# Designing a minibinder against a DinB-like domain-containing protein

The target is a DinB-like domain-containing protein from an Acidobacteriota bacterium.

Target sequence: MKRILATIAAVIFLGTCACHAQDGNPVSAQLKGSWANIRDLLTKMADKMPDENYRFKPTPELQDFGQRMAHVITFSMRACSQVKGEQKNLSFSATPTKAEVAAAMKQANDECDSVFNSLTDADLQKMINAGRGGQRSEFALLEGLVLEHSQEVYGYSAVYLRLKGIVPPSSERNER

Starting minibinder sequence, 75 residues: SEDEELVELYRSNFDAADEFIKKNNLPAKNPRFDSILRAASKSSDPSALSSYFSQIQELIDLFVGGDKFIDFLFD

Computed backbone of the complex, before any changes:
């Protein structure tokens, strides 16, 4: 027990000194970069899919392309607004069009940009009421419900593009 | 750890999903609800849990609309 307390105190002091010696927020900077990347990929994906393909389903049991975009937009808007202490939601028709998706994606991207662009490493430990998720850190909400979720939806939706003969944005760069 | 925190978040979200699915009698409409929830209950990998959660969200959206589950989850 006493050795554990000494170890914790030493780590705290070293961490404090390192923070003063380095001007930065390395974890939040990584999350911000990850957001910028997936935000841009999803935006380009929605733009590359022609409006007539927004109803496309690879199988009858799957959501159409517009519904997949609406789903990820809605989650990002809600999670990012909740980090700000707000409860913003976006409404879609049952068959989200390209125009609806473009407008809503801009709003959700602006909301999440405001969160990630001002994010510090200290912010990541702040506790937020995540509704039925209970009290959760900003890290858990942003990494889990925005970043990981957006990556998963992008991966699913890239298959939709390929089935329509469209090269997904992530494949255009060839260095990835 | 950060992985433990993410697992706990997904556990809570799956508990909410299970409650929502039962409230709306969705298992009677598609057996994949139970299959996905069972697979998620056996995993402690955040990436796998993220994938299972995306699958359950998409399946819910087929029957009730995604904004209703999102409102339930974040309320």
């Amino acid at each position: 027990m006493k050795r554990i307390l000494a170890t914790i105190a030493a780590v705290i002091f070293l961490g404090t000194c390192a923070c003063h010696a380095q001007d930065g927020n390395p974890v939040s900077a990584q999350l911000k970069g990850s957001w910028a990347n997936i935000r841009d990929l999803l935006t380009k994906m929605a733009d590359k899919m022609p409006d007539e393909n927004y109803r496309f389903k690879p199988t009858p049991e799957l959501q159409d392309f517009g519904q997949r975009m609406a789903h990820v937009i809605t989650f990002s808007m809600r999670a990012c607004s909740q980090v700000k202490g707000e409860q913003k939601n976006l409404s879609f028709s049952a068959t989200p069009t390209k125009a609806e998706v473009a407008a809503a994606m801009k709003q959700a991207n602006d909301e999440c940009d405001s969160v990630f662009n001002s994010l510090t490493d200290a912010d990541l430990q702040k506790m937020i009421n995540a509704g039925r998720g209970g009290q959760r850190s900003e890290f858990a909400l942003l990494e889990g419900l925005v970043l990981e979720h957006s990556q998963e939806v992008y991966g699913y939706s890239a298959v939709y593009l390929r089935l329509k003969g469209i090269v997904p944005p992530s494949s255009e760069r060839n260095e990835r | 750890s950060e992985d433990e925190e993410l697992v706990e978040l997904y556990r809570s979200n799956f508990d909410a999903a299970d409650e929502f699915i039962k409230k709306n009698n969705l298992p009677a409409k598609n057996p994949r609800f139970d299959s996905i929830l069972r697979a998620a209950s056996k995993s402690s990998d955040p990436s796998a849990l993220s994938s299972y959660f995306s699958q359950i969200q998409e399946l819910i959206d087929l029957f009730v609309g995604g904004d209703k589950f999102i409102d339930f989850l974040f309320d």

The structures here are models, and whether each change helps or hurts binding is likewise a computed prediction that no experiment has checked.

## Round 1: F72->M + L73->R

Both mutations sit side by side on the binder's helix 4. F72 lies against the target's R132 and hydrogen-bonds to it through its backbone. L73 packs on the target's F75 and pairs with R132 backbone to backbone.

The double mutant ranks far lower, and the start remains the running best. The model no longer settles on a trustworthy pose, so there are no new contacts to read. A likely reason is that a charged arginine replaces a greasy side chain against F75, though losing the F72 ring may matter too.

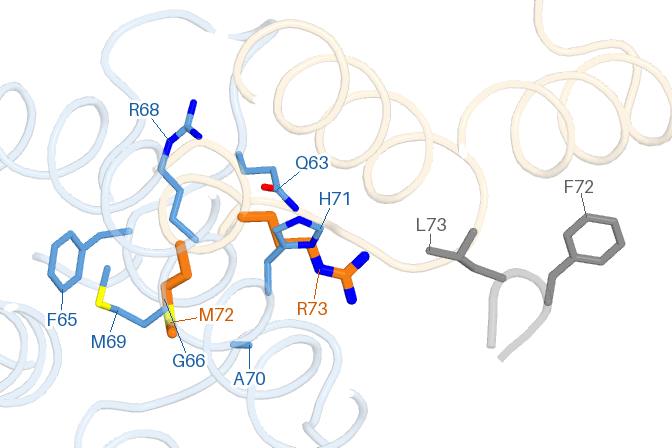
Close-up of F72->M and L73->R, with the old side chains gray, the new ones orange and target residues including Q63, R68 and H71 blue, the variant being laid onto the earlier design's pose. The close-ups each come from a single predicted structure, whose polar contacts are dashed; the text counts only contacts that most of the models share.

## Round 2: E5->Q + L62->I

E5, on helix 1, hydrogen-bonds to the target's S137 and packs on its A140. L62, on helix 3, rests against the target's E61 and L62. Glutamine keeps E5's polarity but drops its charge; isoleucine only reshapes the leucine.

Predicted binding is much weaker, and the mutations are dropped. Again the binding pose is lost. One possible reason is the missing negative charge at position 5, close to the target's R136, but the pair cannot be separated.

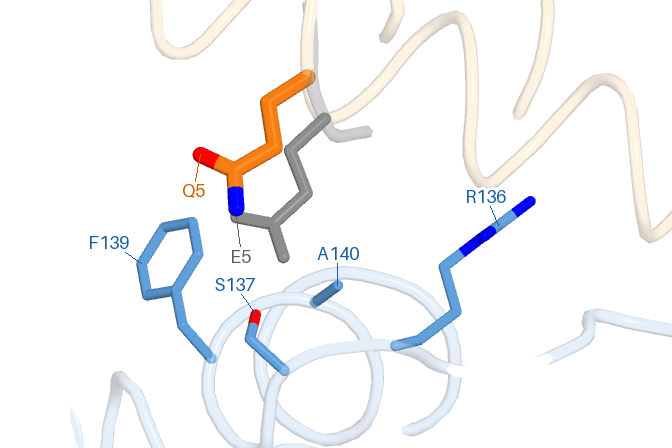
Close-up of E5->Q with target residues R136, S137, F139 and A140, the variant laid onto the earlier design's pose.

## Round 3: D71->N + D75->E

D71, on helix 4, forms a salt bridge with the target's R78. D75, in the tail after that helix, only grazes G131 and R132. One mutation removes a charge, and the other keeps the charge on a longer side chain.

This version ranks higher and becomes the running best. N71 still hydrogen-bonds to R78, while E75 makes no more contact than D75 did. Elsewhere, the binder's E8 gains a salt bridge with R136 and S50 a hydrogen bond to E152, whereas Q57 loses its bond to H149. The contacts do not show which mutation helps.

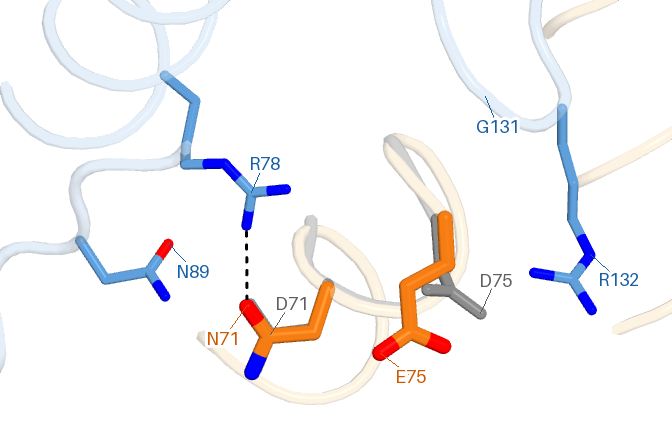
Close-up of D71->N and D75->E with target residues R78, N89, G131 and R132.

## Round 4: E8->R + L62->V

On helix 1, E8 now forms a salt bridge with the target's R136, along with a hydrogen bond from its own backbone. L62 on helix 3 makes only slight contact with the target's E61.

The variant ranks far lower and is not carried forward. No reliable pose survives. Charge offers the simplest explanation: an arginine at position 8 would face R136 with like charge where there had been attraction.

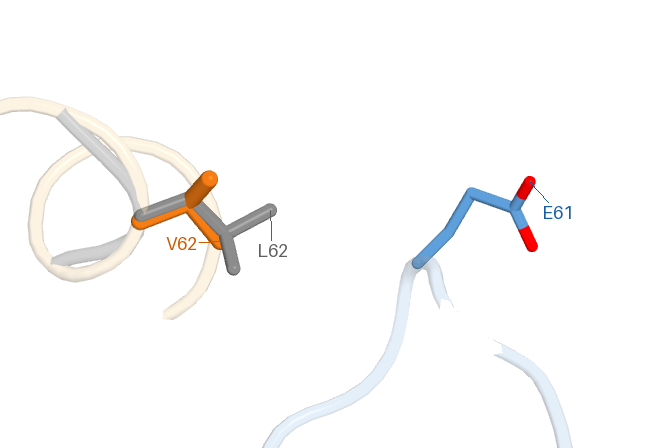
Close-up of L62->V with target residue E61, the variant laid onto the earlier design's pose.

## Round 5: S12->D + S51->A

S12, on helix 1, packs on the target's G133 and hydrogen-bonds to R136. S51, on helix 3, hydrogen-bonds to E152 through both its side chain and its backbone.

Predicted binding is weaker, so the running best stands. D12 does gain a salt bridge with R136, but E8 loses its own to the same arginine, and L6 lets go of F139 and E143. A51 only brushes E152 and Y156. The new charge pair may simply replace an old one, while alanine cannot restore the serine's side-chain hydrogen bond.

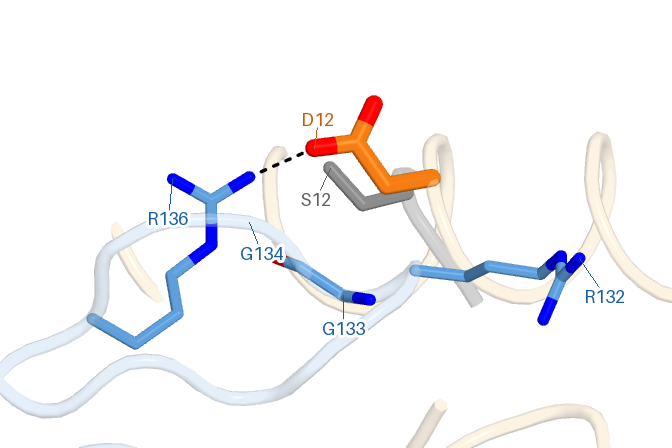
Close-up of S12->D with target residues R132, G133, G134 and R136.

## Round 6: E2->M + F72->Y

E2, near the start of helix 1, packs on the target's F139 despite its charge. F72 again lies on R132, with a backbone hydrogen bond to it. Methionine brings a greasy side chain to position 2; tyrosine keeps the ring at 72 and adds a hydroxyl.

The pair ranks higher and is carried forward. M2 now reaches both V27 and F139, and Y72 stays packed on R132, although its backbone bond is absent from this model. A nonpolar side chain plausibly suits V27 and F139 better than a charged one, but the two mutations were not tested apart.

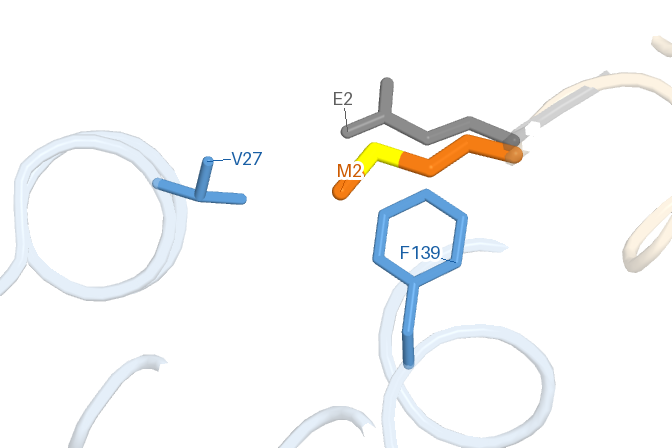
Close-up of E2->M with target residues V27 and F139.

## Round 7: S54->T + Q57->S

These positions lie one turn apart on helix 3. S54 hydrogen-bonds to the target's E152. Q57 hydrogen-bonds to H71 and packs on H71 and F75.

Predicted binding is far stronger, and this becomes the running best. T54 now bonds to H149 and packs on H149, E152 and Y156. The shorter S57 keeps its hydrogen bond to H71 and its contact with F75. Nearby, F53 reaches L145 and F69 reaches F75. Threonine's extra methyl group probably adds useful packing, though the gain belongs to the pair.

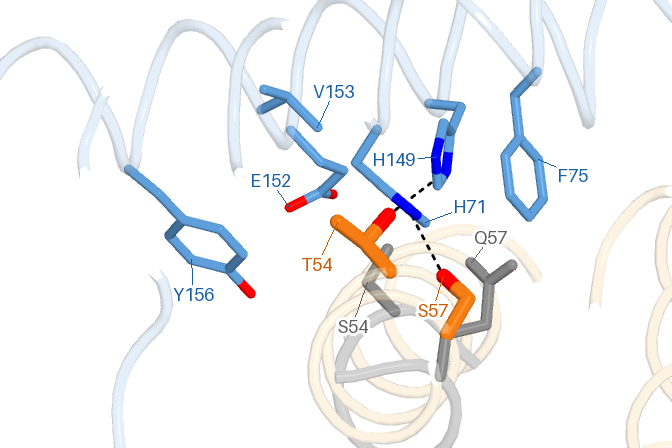
Close-up of S54->T and Q57->S with target residues H71, F75, H149, E152, V153 and Y156.

## Round 8: L62->V + Y72->R

L62, on helix 3, packs on the target's L62 and Q63. Y72, on helix 4, packs on R132 and hydrogen-bonds to it through both side chain and backbone.

The variant ranks far lower, and the running best is unchanged. Its pose is not credible enough to interpret. The probable culprit is R72, which would set one positive charge against another at R132, but the valine cannot be cleared.

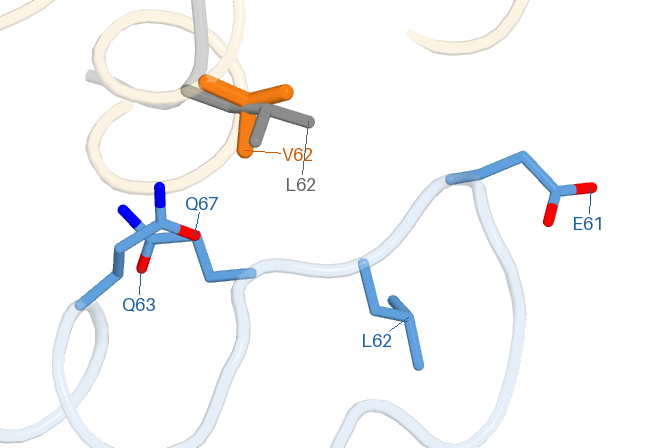
Close-up of L62->V with target residues E61, L62, Q63 and Q67, the variant laid onto the earlier design's pose.

## Round 9: L9->V + E58->H

L9, on helix 1, packs on the target's R136, A140 and L141. E58, on helix 3, forms a salt bridge with R68 and also packs on Q63 and H71.

Much weaker binding is predicted, and neither mutation is kept. The model finds no dependable pose. Histidine lacks the firm negative charge that pairs with R68, and valine is smaller than leucine; either loss could contribute.

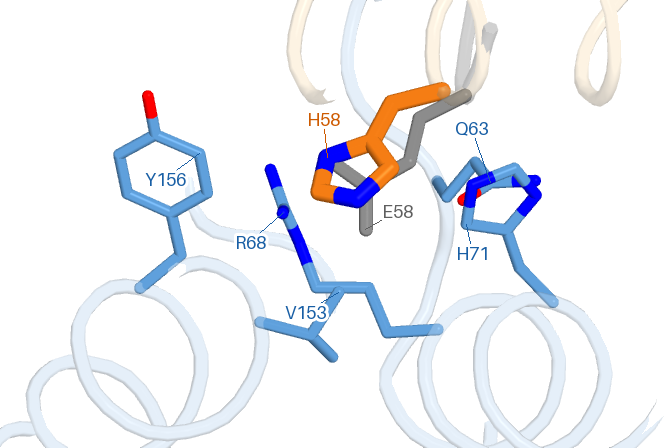
Close-up of E58->H with target residues Q63, R68, H71, V153 and Y156, the variant laid onto the earlier design's pose.

## Round 10: S50->N + L73->V

S50, on helix 3, sits at the edge of the target's E148 and E152. L73, on helix 4, pairs with R132 backbone to backbone.

The result is level with the running best, which stays in place. N50 packs on E148 and bonds to its backbone, while V73 keeps the backbone pairing. F69, however, loses F75. Valine stays nonpolar and leaves the backbone bond intact, which may be why position 73 tolerates it.

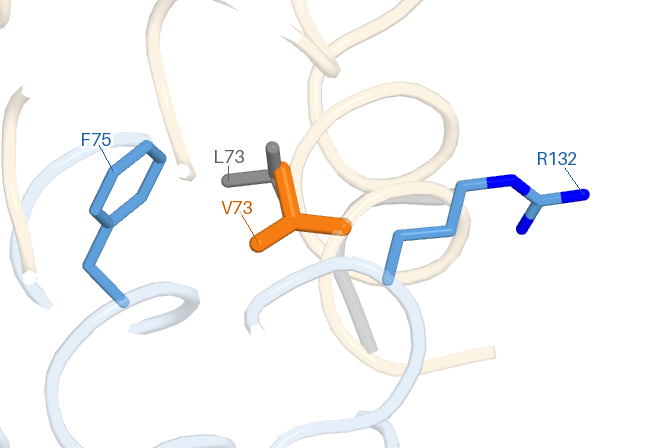
Close-up of L73->V with target residues F75 and R132.

## Round 11: D67->E + F74->Y

D67, in the loop before helix 4, skims the target's N89, L90 and S91. F74, on helix 4, packs on R78, Q82, A130, L141 and L145.

This one ranks lower and is set aside. E67 packs on T74 and S91, and Y74 touches the same residues as F74 did. E19 loses its salt bridge with R132. Tyrosine's hydroxyl may be unwelcome among nonpolar residues such as L141 and L145, but the contacts do not settle it.

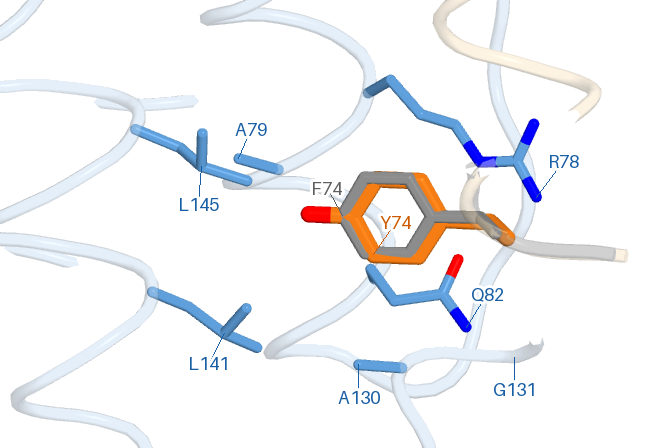
Close-up of F74->Y with target residues R78, A79, Q82, A130, G131, L141 and L145.

## Round 12: E19->G + I70->S

E19, on helix 1, forms a salt bridge with the target's R132. I70, on helix 4, packs on F75 and R78.

Predicted binding is essentially unchanged, and the running best is retained. G19 touches nothing consistently, and S70 keeps F75 but loses R78. In return, L9 reaches L145, and S50 and T54 both bond to E152. Those gains may offset the losses.

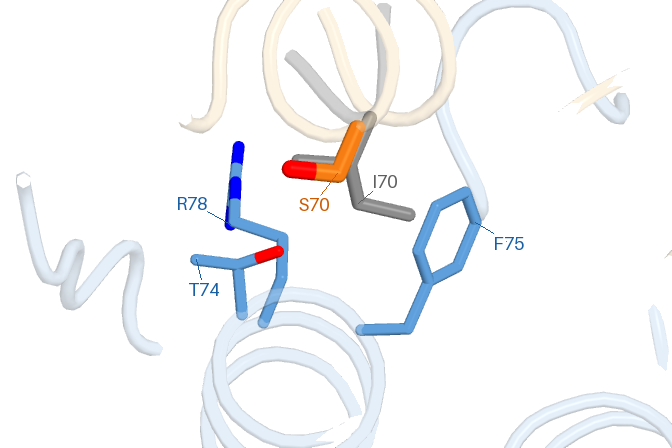
Close-up of I70->S with target residues T74, F75 and R78.

## Round 13: L9->I + D67->A

L9 packs on the target's R136, A140 and L141 from helix 1, while D67 skims N89, L90 and S91 from its loop.

The variant ranks far lower and goes no further. I9 keeps R136 and A140 but loses L141, A67 barely reaches L90, and E8 gives up its salt bridge with R136. Isoleucine is as greasy as leucine but differently branched, so shape may be at fault; the contacts only partly explain so large a drop.

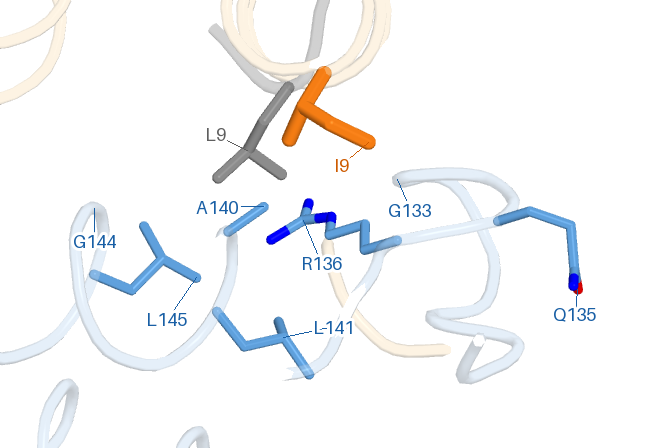
Close-up of L9->I with target residues including R136, A140, L141 and L145.

## Round 14: E58->Y + Y72->F

E58, on helix 3, holds its salt bridge with the target's R68 and packs on Q63 and H71. Y72, on helix 4, packs on R132 with side-chain and backbone hydrogen bonds.

Predicted binding is weaker, and the running best holds. Y58 packs widely, on R68, H71, V153 and Y156, but has no charge to offer R68. F72 keeps the packing and the backbone bond, minus the side-chain one. Lost polar pairing seems a reasonable explanation for the pair.

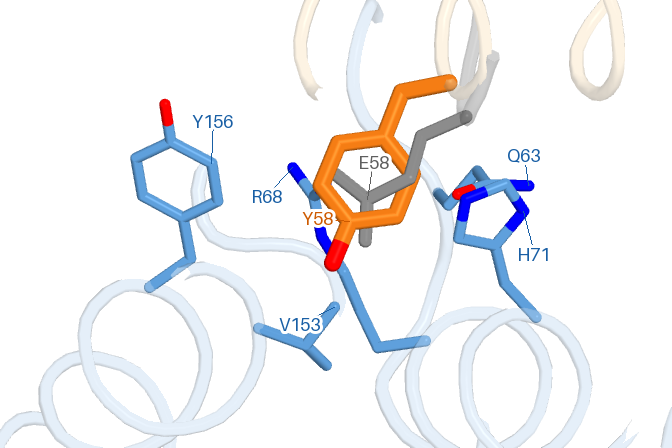
Close-up of E58->Y with target residues Q63, R68, H71, V153 and Y156.

## Round 15: E5->M + L59->V

E5, on helix 1, hydrogen-bonds to the target's S137. L59, on helix 3, has no lasting contact with the target.

The double mutant ranks lower, so it is discarded. M5 packs on S137 and F139 but cannot replace the hydrogen bond, and V59 remains out of contact. The salt bridges from E8 to R136 and from E19 to R132 also disappear. Removing a negative charge near these arginines probably costs more than the greasy contact returns.

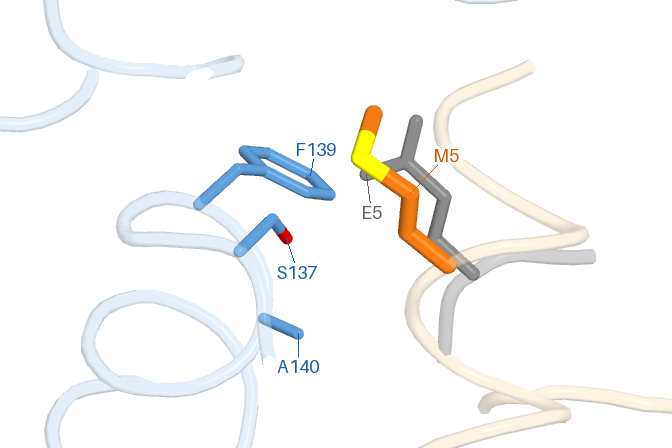
Close-up of E5->M with target residues S137, F139 and A140.

## Round 16: L6->G + S47->D

L6, on helix 1, packs on the target's F139 and E143. S47, on helix 3, lies at the margin of E152.

Predicted binding is far weaker, and the running best does not change. G6 leaves the target untouched, and D47 sits near E148, negative beside negative. F53 also loses L145, and T54 its bond to H149. Glycine has no side chain to cover F139, and the like charges may add to the harm.

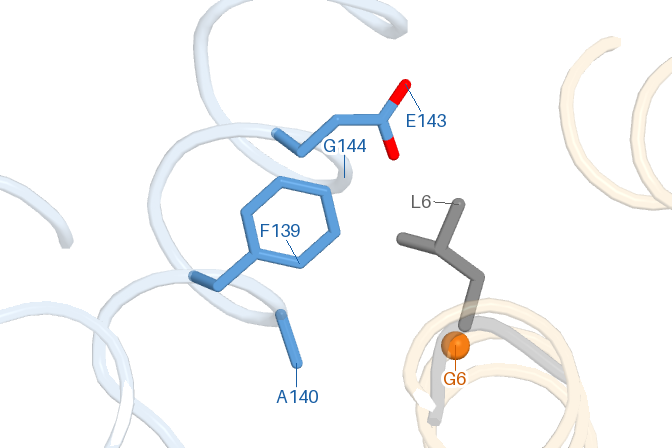
Close-up of L6->G with target residues F139, A140, E143 and G144.

## Round 17: E5->D + E75->G

E5 hydrogen-bonds to the target's S137 from helix 1. E75, in the tail, now forms a salt bridge with R132.

This variant comes out about equal, and the running best is kept. D5 still bonds to S137 and adds a salt bridge with R136, while G75 only grazes R132 and E19 loses its salt bridge there. A charge pair gained at one arginine may balance those lost at the other.

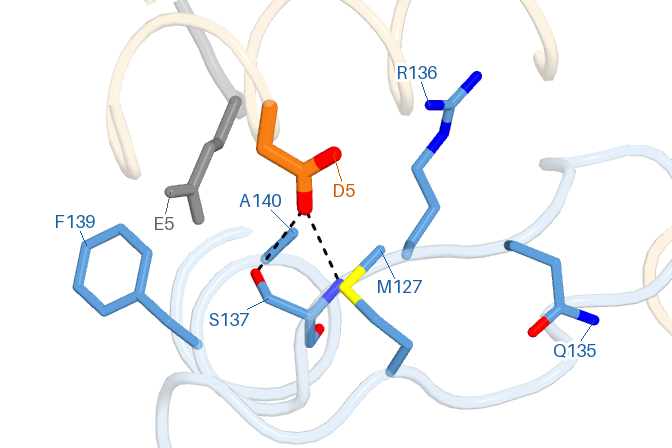
Close-up of E5->D with target residues M127, Q135, R136, S137, F139 and A140.

## The final design

The best design overall is the one from round 7. It carries E2->M, S54->T, Q57->S, D71->N, F72->Y and D75->E, and its predicted binding is far stronger than the start's.

Final minibinder sequence: SMDEELVELYRSNFDAADEFIKKNNLPAKNPRFDSILRAASKSSDPSALSSYFTQISELIDLFVGGDKFINYLFE

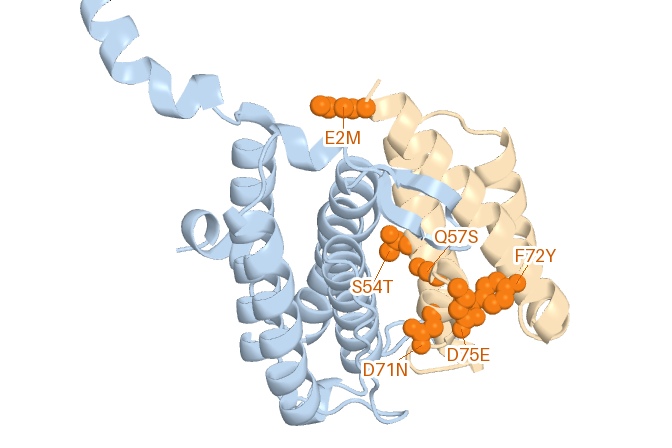
The whole final complex, with the target pale blue, the binder pale orange and the side chains that differ from the start shown as orange spheres.

## What this target wants from a binder

The predictions favor a nonpolar face on helix 1. Leucine at 6 and 9 covers the target's F139, A140 and L141, and methionine at 2 extends that cover to V27. Glycine at 6, and valine or isoleucine at 9, all appear in variants that fall far behind, each alongside a second mutation.

Around the target's arginines, they favor negative charge. Position 5 does best with an acid: aspartate holds level, while glutamine and methionine come in losing pairs. E8 suits R136, and E58 suits R68 better than histidine or tyrosine seems to. Not every charge is essential, since the pairs that remove E19 or E75 hold level, and N71 serves well opposite R78.

On helix 3, small hydroxyl side chains at 54 and 57 fit beside H149 and H71. On helix 4, position 72 favors an aromatic ring against R132, with tyrosine the leading choice; 73 wants a nonpolar residue, and 74 appears to prefer phenylalanine to tyrosine.

The things to avoid are positive charge facing R132 or R136, and probably negative charge near E148. Position 62 remains uncertain: isoleucine and valine there appear only in failing pairs, always beside another suspect change.